# Mutating a nanobody against a halobacterial ArsR-family regulator

The target was an ArsR-family transcriptional regulator from Halobacteria, containing a helix-turn-helix domain.

Target sequence: MMSLIGDTKLNILLRLREEPTHGYELAQELNISSGYVYQHLDELQEEGMIAVEESESEGRQRTFYRLTENGEMLLEALGE

Starting nanobody, numbered sequentially along the chain: EVQLLESGGGEVQPGGSLRLSCAASGFTFSDYYMSWYRQAPGKQREWVSEIKTDGTTMYAESVKGRFTISRDNAKNTLYLQMSSLRAEDTAVYYCAKIDPSPYYDFGPHWGQGTLVTVKP

Folding the sequences together gives this model.
């Protein structure tokens, strides 16, 4: 079945269901540009399907993305 | 302080060309990926193109073959050569610093933008 939300967004949600991670890692794992993944992350965040969290490591602020309850419900509705 | 200053925008007829520049300072330019995004009025921000530290380029399908991204690491400057411009290319264009590590900085990674208007 072709994805109703687009393949890139579906793959992002599926990966974040496994564990939260950074935009850089998503781009590497999905084999797409970093800028393209951030476009989709912004859209998914605006839609409430993912949330951004910040943490500090070695004095640097790092951004993680995680699946929200709404994101999980969307995956379930899509048969995932 | 990270600063990104876009320039080169303006009005152009369909089929025309423009060259955008982004002057970067406050970071080691050659260590970062650089991207162009654009935002048309009333629309979400759209990724346009990216150039990696090794010079590898990537493009959104809507601009492939018409736009060329490049960088001059000696001048800390990112460029976007736009050709065969169409009405749908009308937008504010932003350059962005992209960290190639798992680190992401929410500070001023965007420039102020430069307006490109393709007249009907």
């Amino acid at each position: 079945m072709m994805s109703l939300i687009g393949d890139t967004k579906l793959n992002i949600l599926l990966r974040l269901r496994e564990e939260p991670t950074h935009g850089y890692e998503l781009a590497q794992e999905l084999n797409i540009s970093s800028g393209y993944v951030y476009q989709h992350l912004d859209e998914l965040q605006e839609e409430g399907m993912i949330a951004v969290e910040e943490s500090e490591s070695e004095g640097r602020q790092r951004t993680f993305y995680r699946l929200t309850e709404n994101g999980e419900m969307l995956l379930e509705a899509l048969g995932e | 302080e990270v600063q990104l200053l876009e320039s080169g925008g303006g009005e152009v007829q369909p089929g025309g060309s423009l060259r955008l520049s982004c002057a970067a300072s406050g970071f080691t330019f050659s260590d970062y990926y650089m991207s162009w995004y654009r935002q048309a009025p009333g629309k979400q921000r759209e990724w346009v193109s990216e150039i990696k530290t090794d010079g590898t380029t990537m493009y959104a399908e809507s601009v492939k073959g018409r736009f060329t991204i490049s960088r001059d690491n000696a001048k800390n400057t990112l460029y976007l050569q736009m050709s065969s411009l169409r009405a749908e290319d009308t937008a504010v264009y932003y350059c962005a610093k992209i960290d190639p590590s798992p680190y992401y900085d929410f500070g001023p990674h965007w420039g102020q933008g430069t307006l490109v208007t393709v007249k009907p």

All structures and binding effects here were model predictions, and experiments might show something different.

## CDR3 and CDR2 at the edges of the site

The first design put tyrosine in place of Phe106, a CDR3 residue that only grazed target Thr63. With the starting nanobody as the baseline, predicted affinity stayed level. Tyr106 brushed target Gln61 and Thr63, apparently finding no use for its hydroxyl, so the starting nanobody remained the incumbent, the best design so far.

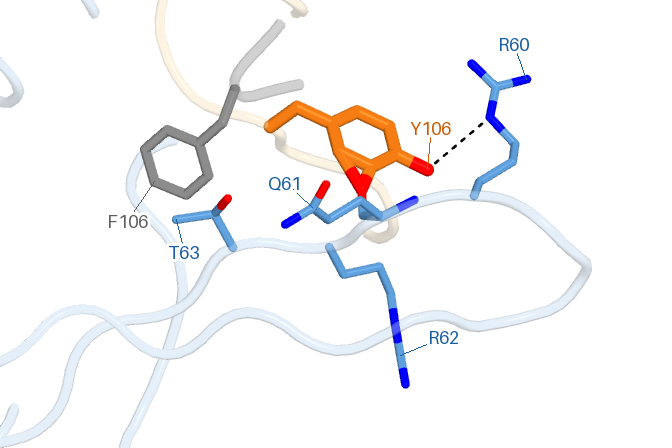
Tyrosine (orange) in place of Phe106 (gray), with target Arg60, Gln61, Arg62 and Thr63 in blue. Throughout, dashed lines are the polar contacts of just the one model drawn; the text follows the consensus of the predictions, so the two can differ.

The second design had glutamine in place of Lys52, which had no lasting target contact in CDR2, and tyrosine in place of Pro102, which lay against target His22 and Tyr24 from CDR3. The pair was predicted to disfavor complex formation and was dropped. No reliable binding arrangement emerged. A large ring may have fitted poorly in the proline's space, though the loss of the lysine could also have mattered.

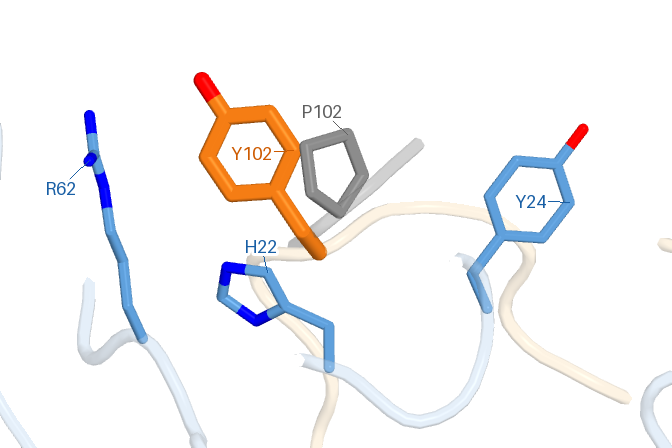
Tyrosine in place of Pro102, with target His22, Tyr24 and Arg62.

Next came tyrosine in place of Met58, which rested on target Ile32 and Ser33 from CDR2, and threonine in place of Phe106, near target Thr63. With both included, the binder was expected to outbind the incumbent, and it took over. Tyr58 kept only the Ser33 contact, Thr106 skimmed target Gln61 and Thr63, and binder Asp105 newly met target Tyr24. A smaller residue at 106 may have let the loop settle differently, but neither mutation was tested alone.

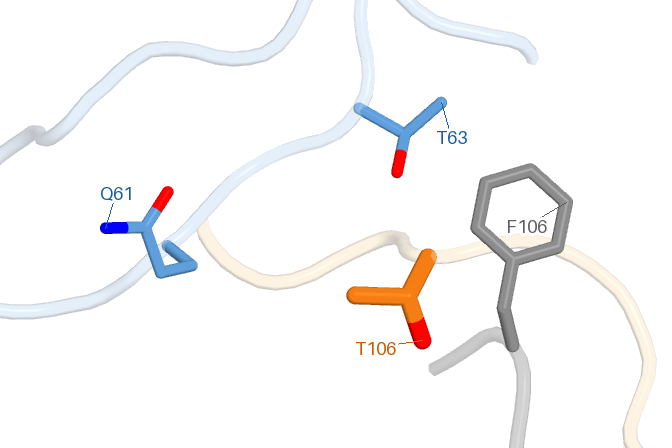
Threonine in place of Phe106, with target Gln61 and Thr63.

The fourth design put methionine back in place of Tyr58, beside target Ser33, and aspartate in place of Pro102, which now touched target Tyr24 and hydrogen-bonded through its backbone to target Arg62. Computed affinity held at the incumbent's level, and neither mutation was kept. Met58 regained target Ile32, while Asp102 preserved the proline's contacts but brought a negative charge close to target Glu25. The effects may have been small or may have cancelled.

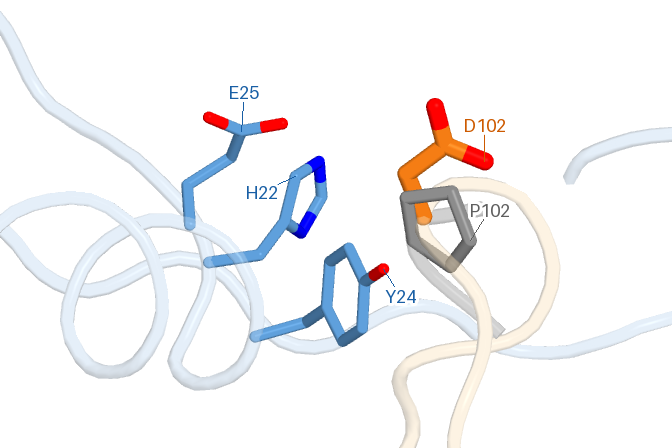
Aspartate in place of Pro102, with target His22, Tyr24 and Glu25.

## Around target Gly35, Tyr24 and Gln61

Aspartate in place of Ser35 in CDR1 was then paired with isoleucine in place of Gly107 in CDR3. The old residues had lightly touched target Gly35 and Tyr38, respectively. In the prediction, the pair strongly disfavored complex formation, and it was discarded. The binder could not be placed with confidence. Both sites may need small residues, since burying a charge or adding a branched side chain in tight quarters is usually costly.

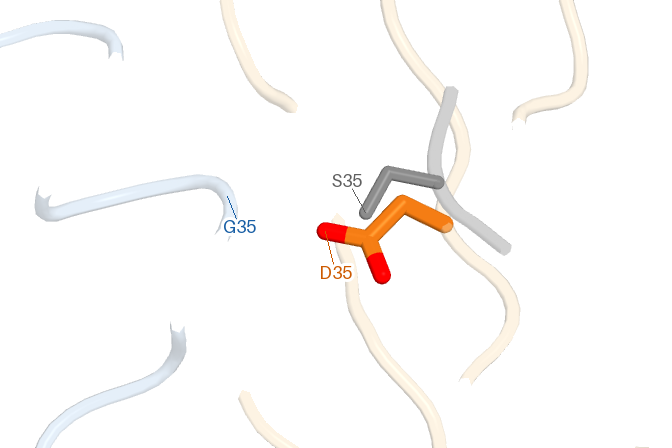
Aspartate in place of binder Ser35, with target Gly35.

The sixth design carried valine in place of Pro100, a CDR3 residue just within reach of target Tyr24. With valine there, the binder was expected to track the incumbent closely, so proline stayed. Val100 leaned more firmly on Tyr24, but binder Ile98 lost its contact with target Tyr38, suggesting an even trade of hydrophobic packing.

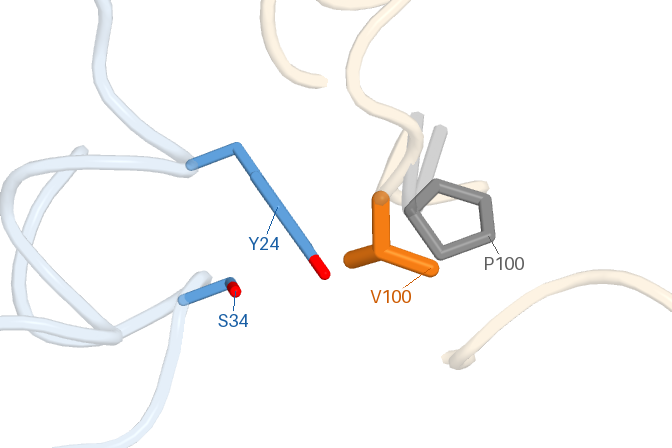
Valine in place of Pro100, with target Tyr24 and Ser34.

Glutamate in place of Thr106 altered the position that skimmed target Gln61 and Thr63. Against the incumbent, modelled affinity was about unchanged, and threonine stayed. Glu106 lay against Gln61, binder Asp99 formed a salt bridge with target Arg60, and binder Tyr104 reached target Ser57 and hydrogen-bonded to target Glu58. However, binder Pro102 lost its bond to target Arg62 and binder Asp105 its packing against target Tyr24, which plausibly offset the gains.

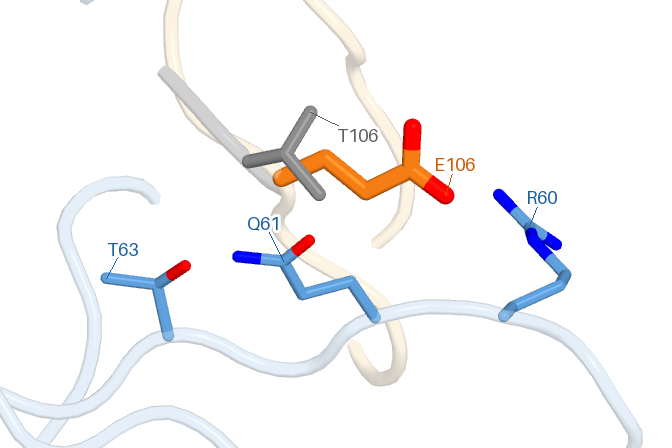
Glutamate in place of Thr106, with target Arg60, Gln61 and Thr63.

The eighth design combined threonine in place of Glu50 with tryptophan in place of Pro102. Glu50, in CDR2, had sat against target Ser33 and Ser34 and hydrogen-bonded to the backbone of target Ser34 and Gly35, while Pro102 had engaged target Tyr24 and Arg62. Complex formation was predicted to suffer greatly, and the incumbent stood. No dependable complex was obtained. Glutamate suits the exposed backbone amides at the start of a helix, which the shorter, neutral threonine probably could not reach, but the tryptophan's bulk was an equally possible cause.

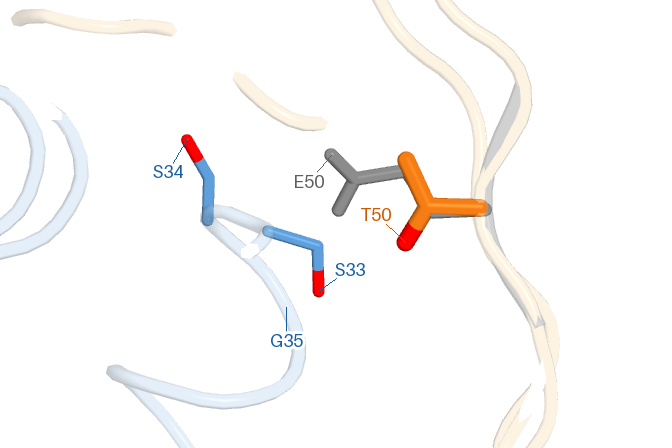
Threonine in place of Glu50, with target Ser33, Ser34 and Gly35.

## CDR3 between target Glu25 and the Thr63 strand

Serine in place of Pro102 was tried alone, again at the contact with target Tyr24 and Arg62. With serine included, the binder was predicted to outbind the incumbent, and the mutation was carried forward. Ser102 kept the backbone bond to Arg62 and shifted onto target Glu25. Binder Thr106 gained a backbone hydrogen bond to target Thr63, although binder Asp105 no longer packed against Tyr24. A small, neutral, polar residue probably suited the acidic neighbor, and removing the proline ring may have eased the loop against the target strand.

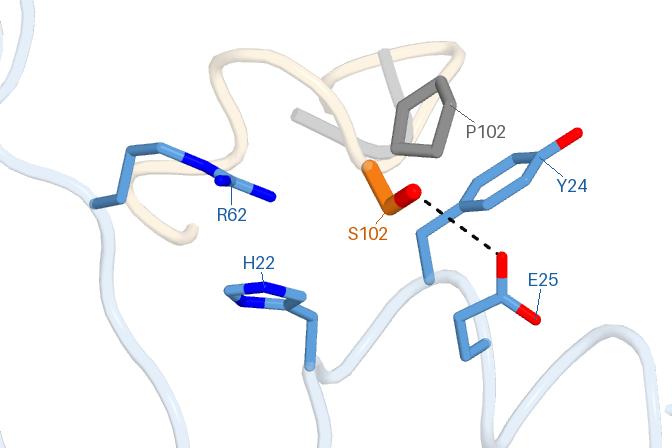
Serine in place of Pro102, with target His22, Tyr24, Glu25 and Arg62.

The tenth design had phenylalanine in place of Tyr104, which rested against target Arg60. Relative to the incumbent, predicted affinity remained at baseline, and tyrosine was retained. Phe104 made no persistent contact with the target, so the packing it gave up had probably contributed little.

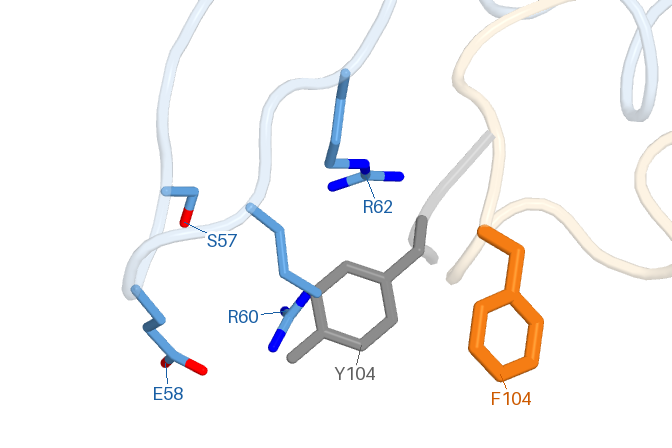
Phenylalanine in place of Tyr104, with target Ser57, Glu58, Arg60 and Arg62.

Tryptophan in place of Ser102, the neighbor of target Glu25 and Arg62, came with asparagine in place of Asp105. That aspartate had touched target His22, hydrogen-bonded to target Tyr38 and the backbone of target Tyr24, and paired backbone to backbone with target Thr63. The combination was computed to disfavor complex formation heavily and was dropped.

Trp102 spread over His22, Tyr24 and Arg62, and binder Tyr103 also met Arg62, but Asn105 merely rested on target Gln61 and Thr63. The hydrogen bonds of positions 102 and 105 vanished, as did those from binder Gln44 to target Glu46 and binder Thr106 to Thr63. Added packing apparently could not replace this polar network, whichever mutation disrupted it.

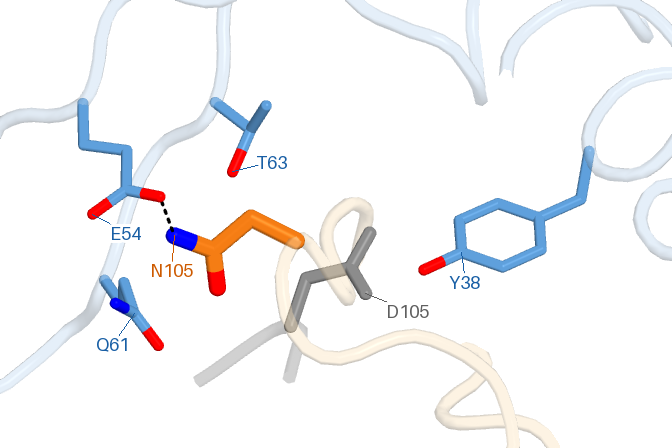
Asparagine in place of Asp105, with target Tyr38, Glu54, Gln61 and Thr63.

The twelfth design put leucine in place of Pro100, still at the edge of target Tyr24. Carrying leucine, the binder was expected to underperform the incumbent by a wide margin, so proline remained. Leu100 made a backbone hydrogen bond to Tyr24, and binder Tyr103 reached target Glu58. These contacts did not explain the loss, particularly as valine had been tolerated in an earlier background.

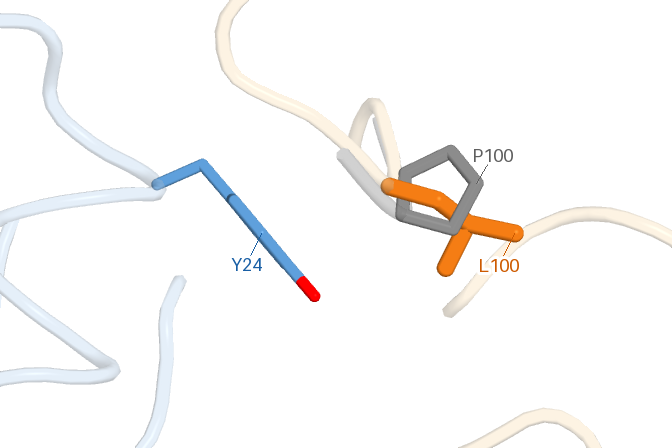
Leucine in place of Pro100, with target Tyr24.

## Target Tyr24, Tyr38 and their surroundings

Phenylalanine in place of Tyr33 in CDR1 was combined with leucine in place of Ile98 in CDR3. Tyr33 had grazed target Tyr24 and Ser34, and Ile98 had leaned on target Tyr38. With the incumbent as the baseline, predicted affinity rose, and both mutations were kept. Phe33 settled against Tyr24, Leu98 reached Ser34 as well as Tyr38, and binder Asp105 gained a hydrogen bond to target His22. The nonpolar pair seemed to fit the target's rings more snugly, though their contributions could not be separated.

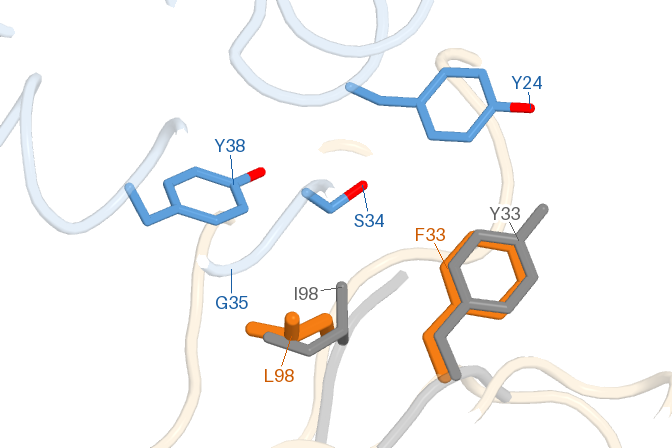
Leucine in place of Ile98 and phenylalanine in place of Tyr33, with target Tyr24, Ser34, Gly35 and Tyr38.

The next design had glycine in place of Ser101, which brushed target Tyr24, and alanine in place of Asp105, by then hydrogen-bonded to target His22 and the backbone of target Gly23 and Thr63. Modelled complex formation was sharply disfavored, and neither mutation survived. There was no trustworthy pose to inspect. Alanine could not have made the carboxylate's bonds, and glycine may also have loosened the loop.

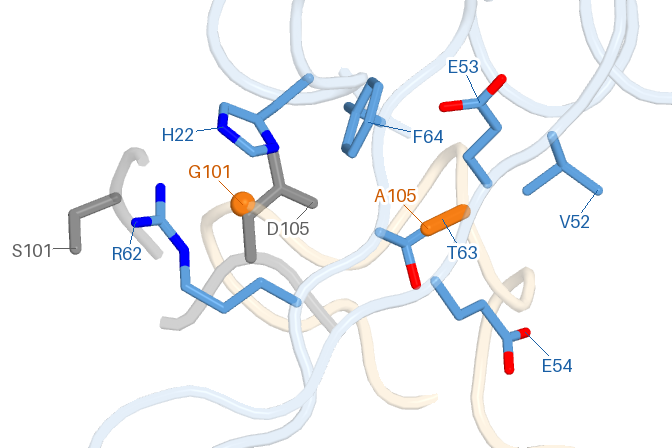
Alanine in place of Asp105 and glycine in place of Ser101, with target residues including His22, Arg62 and Thr63.

Glutamate in place of Tyr103 changed a CDR3 residue lying against target Arg60. With this mutation, the binder was predicted to keep pace with the incumbent, which stayed. Glu103 bonded through its backbone to target Arg62 but formed no salt bridge with either arginine, suggesting that the side chain mattered little here.

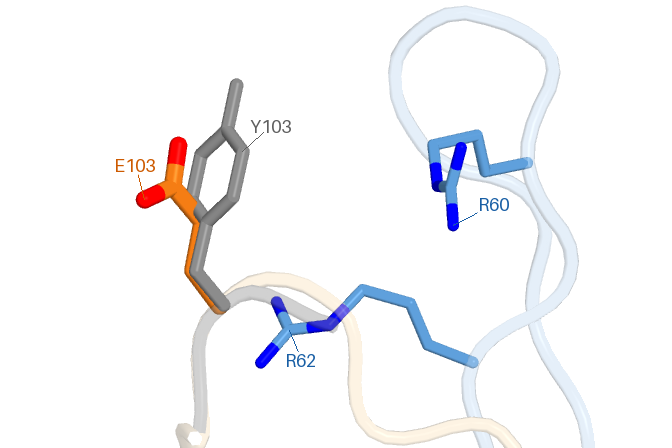
Glutamate in place of Tyr103, with target Arg60 and Arg62.

In CDR2, isoleucine in place of Thr57, which had no regular target contact, accompanied valine in place of Tyr58, which touched target Ser33. Computed affinity rose above that of the incumbent, and this design replaced it. Neither new side chain held a contact with the target, but binder Ser102 gained a hydrogen bond to target Glu25. Local contacts did not explain the gain; the two residues, both well suited to strands, may have acted indirectly.

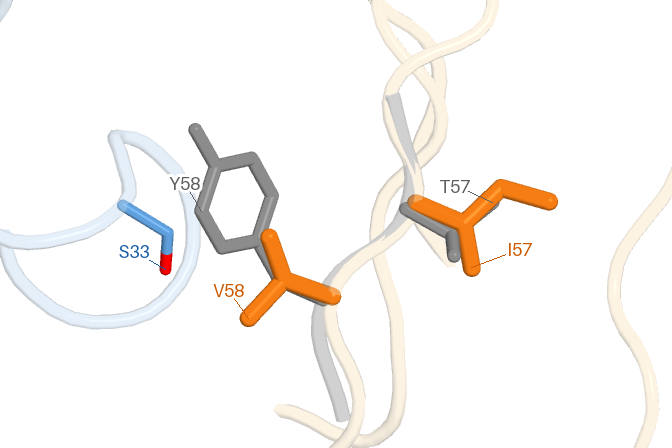
Valine in place of Tyr58 and isoleucine in place of Thr57, with target Ser33.

Another design put phenylalanine in place of Leu98, which sat against target Ser34 and Tyr38, and tyrosine in place of Ser101, at the fringe of target Tyr24. The pair was predicted to disfavor complex formation severely and was rejected. No convincing binding mode was found. Either ring, or both, may have crowded a closely fitted region.

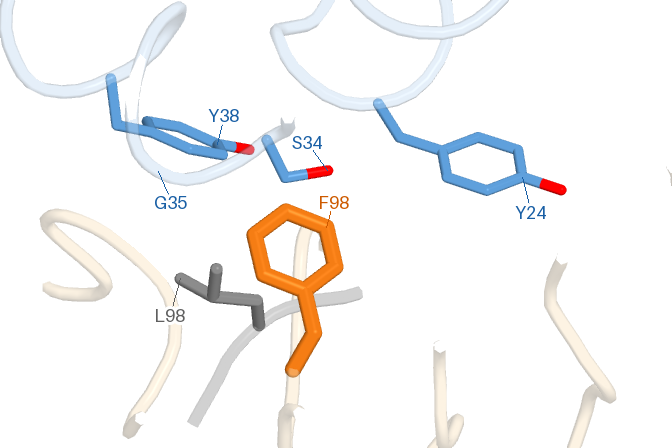
Phenylalanine in place of Leu98, with target Tyr24, Ser34, Gly35 and Tyr38.

## The whole interface

The best design overall was the sixteenth, which differed from the start by Phe33, Ile57, Val58, Leu98, Ser102 and Thr106. It was predicted to bind far better than the starting nanobody, with moderate confidence in the modelled interface.

Final sequence: EVQLLESGGGEVQPGGSLRLSCAASGFTFSDYFMSWYRQAPGKQREWVSEIKTDGTIVYAESVKGRFTISRDNAKNTLYLQMSSLRAEDTAVYYCAKLDPSSYYDTGPHWGQGTLVTVKP

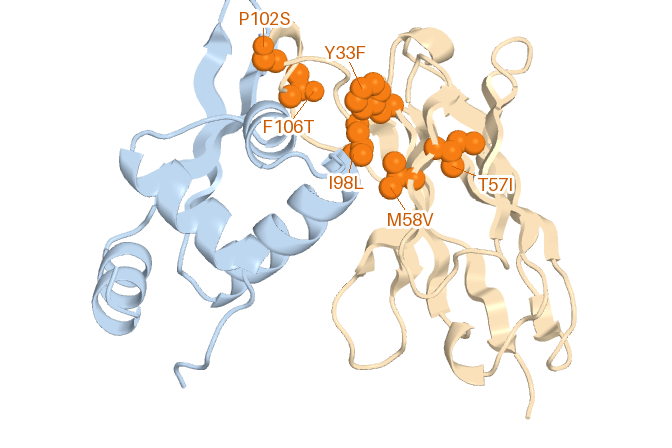
The final complex, with the target pale blue, the binder pale orange and the side chains that differ from the start as orange spheres.

The predictions favored a binder that gripped the target helix running from Ser34 to Glu46. Binder Glu50 offered a long acidic side chain to the backbone at its start. In the framework, aromatic Tyr37 and Trp47 covered the area around target Gly35, and polar Gln44 bonded to target Glu46, although these three were never mutated. Nonpolar Phe33 and Leu98 were favored together against target Tyr24 and Tyr38, with binder Pro108 also lying on Tyr38.

Along CDR3, the predictions favored a small, neutral hydrogen-bond donor at 102 beside target Glu25, aspartate at 105 beside target His22, and backbone bonds from binder residues 103, 105 and 106 to the target strand. Side chains at binder positions 58, 103, 104 and 106 had some latitude.

The clearest thing to avoid was leucine at 100. The predictions also went against large aromatics at 98, 101 or 102, enlarging binder Ser35 and Gly107, and replacing Glu50 or Asp105, though each of those warnings rested on paired mutations.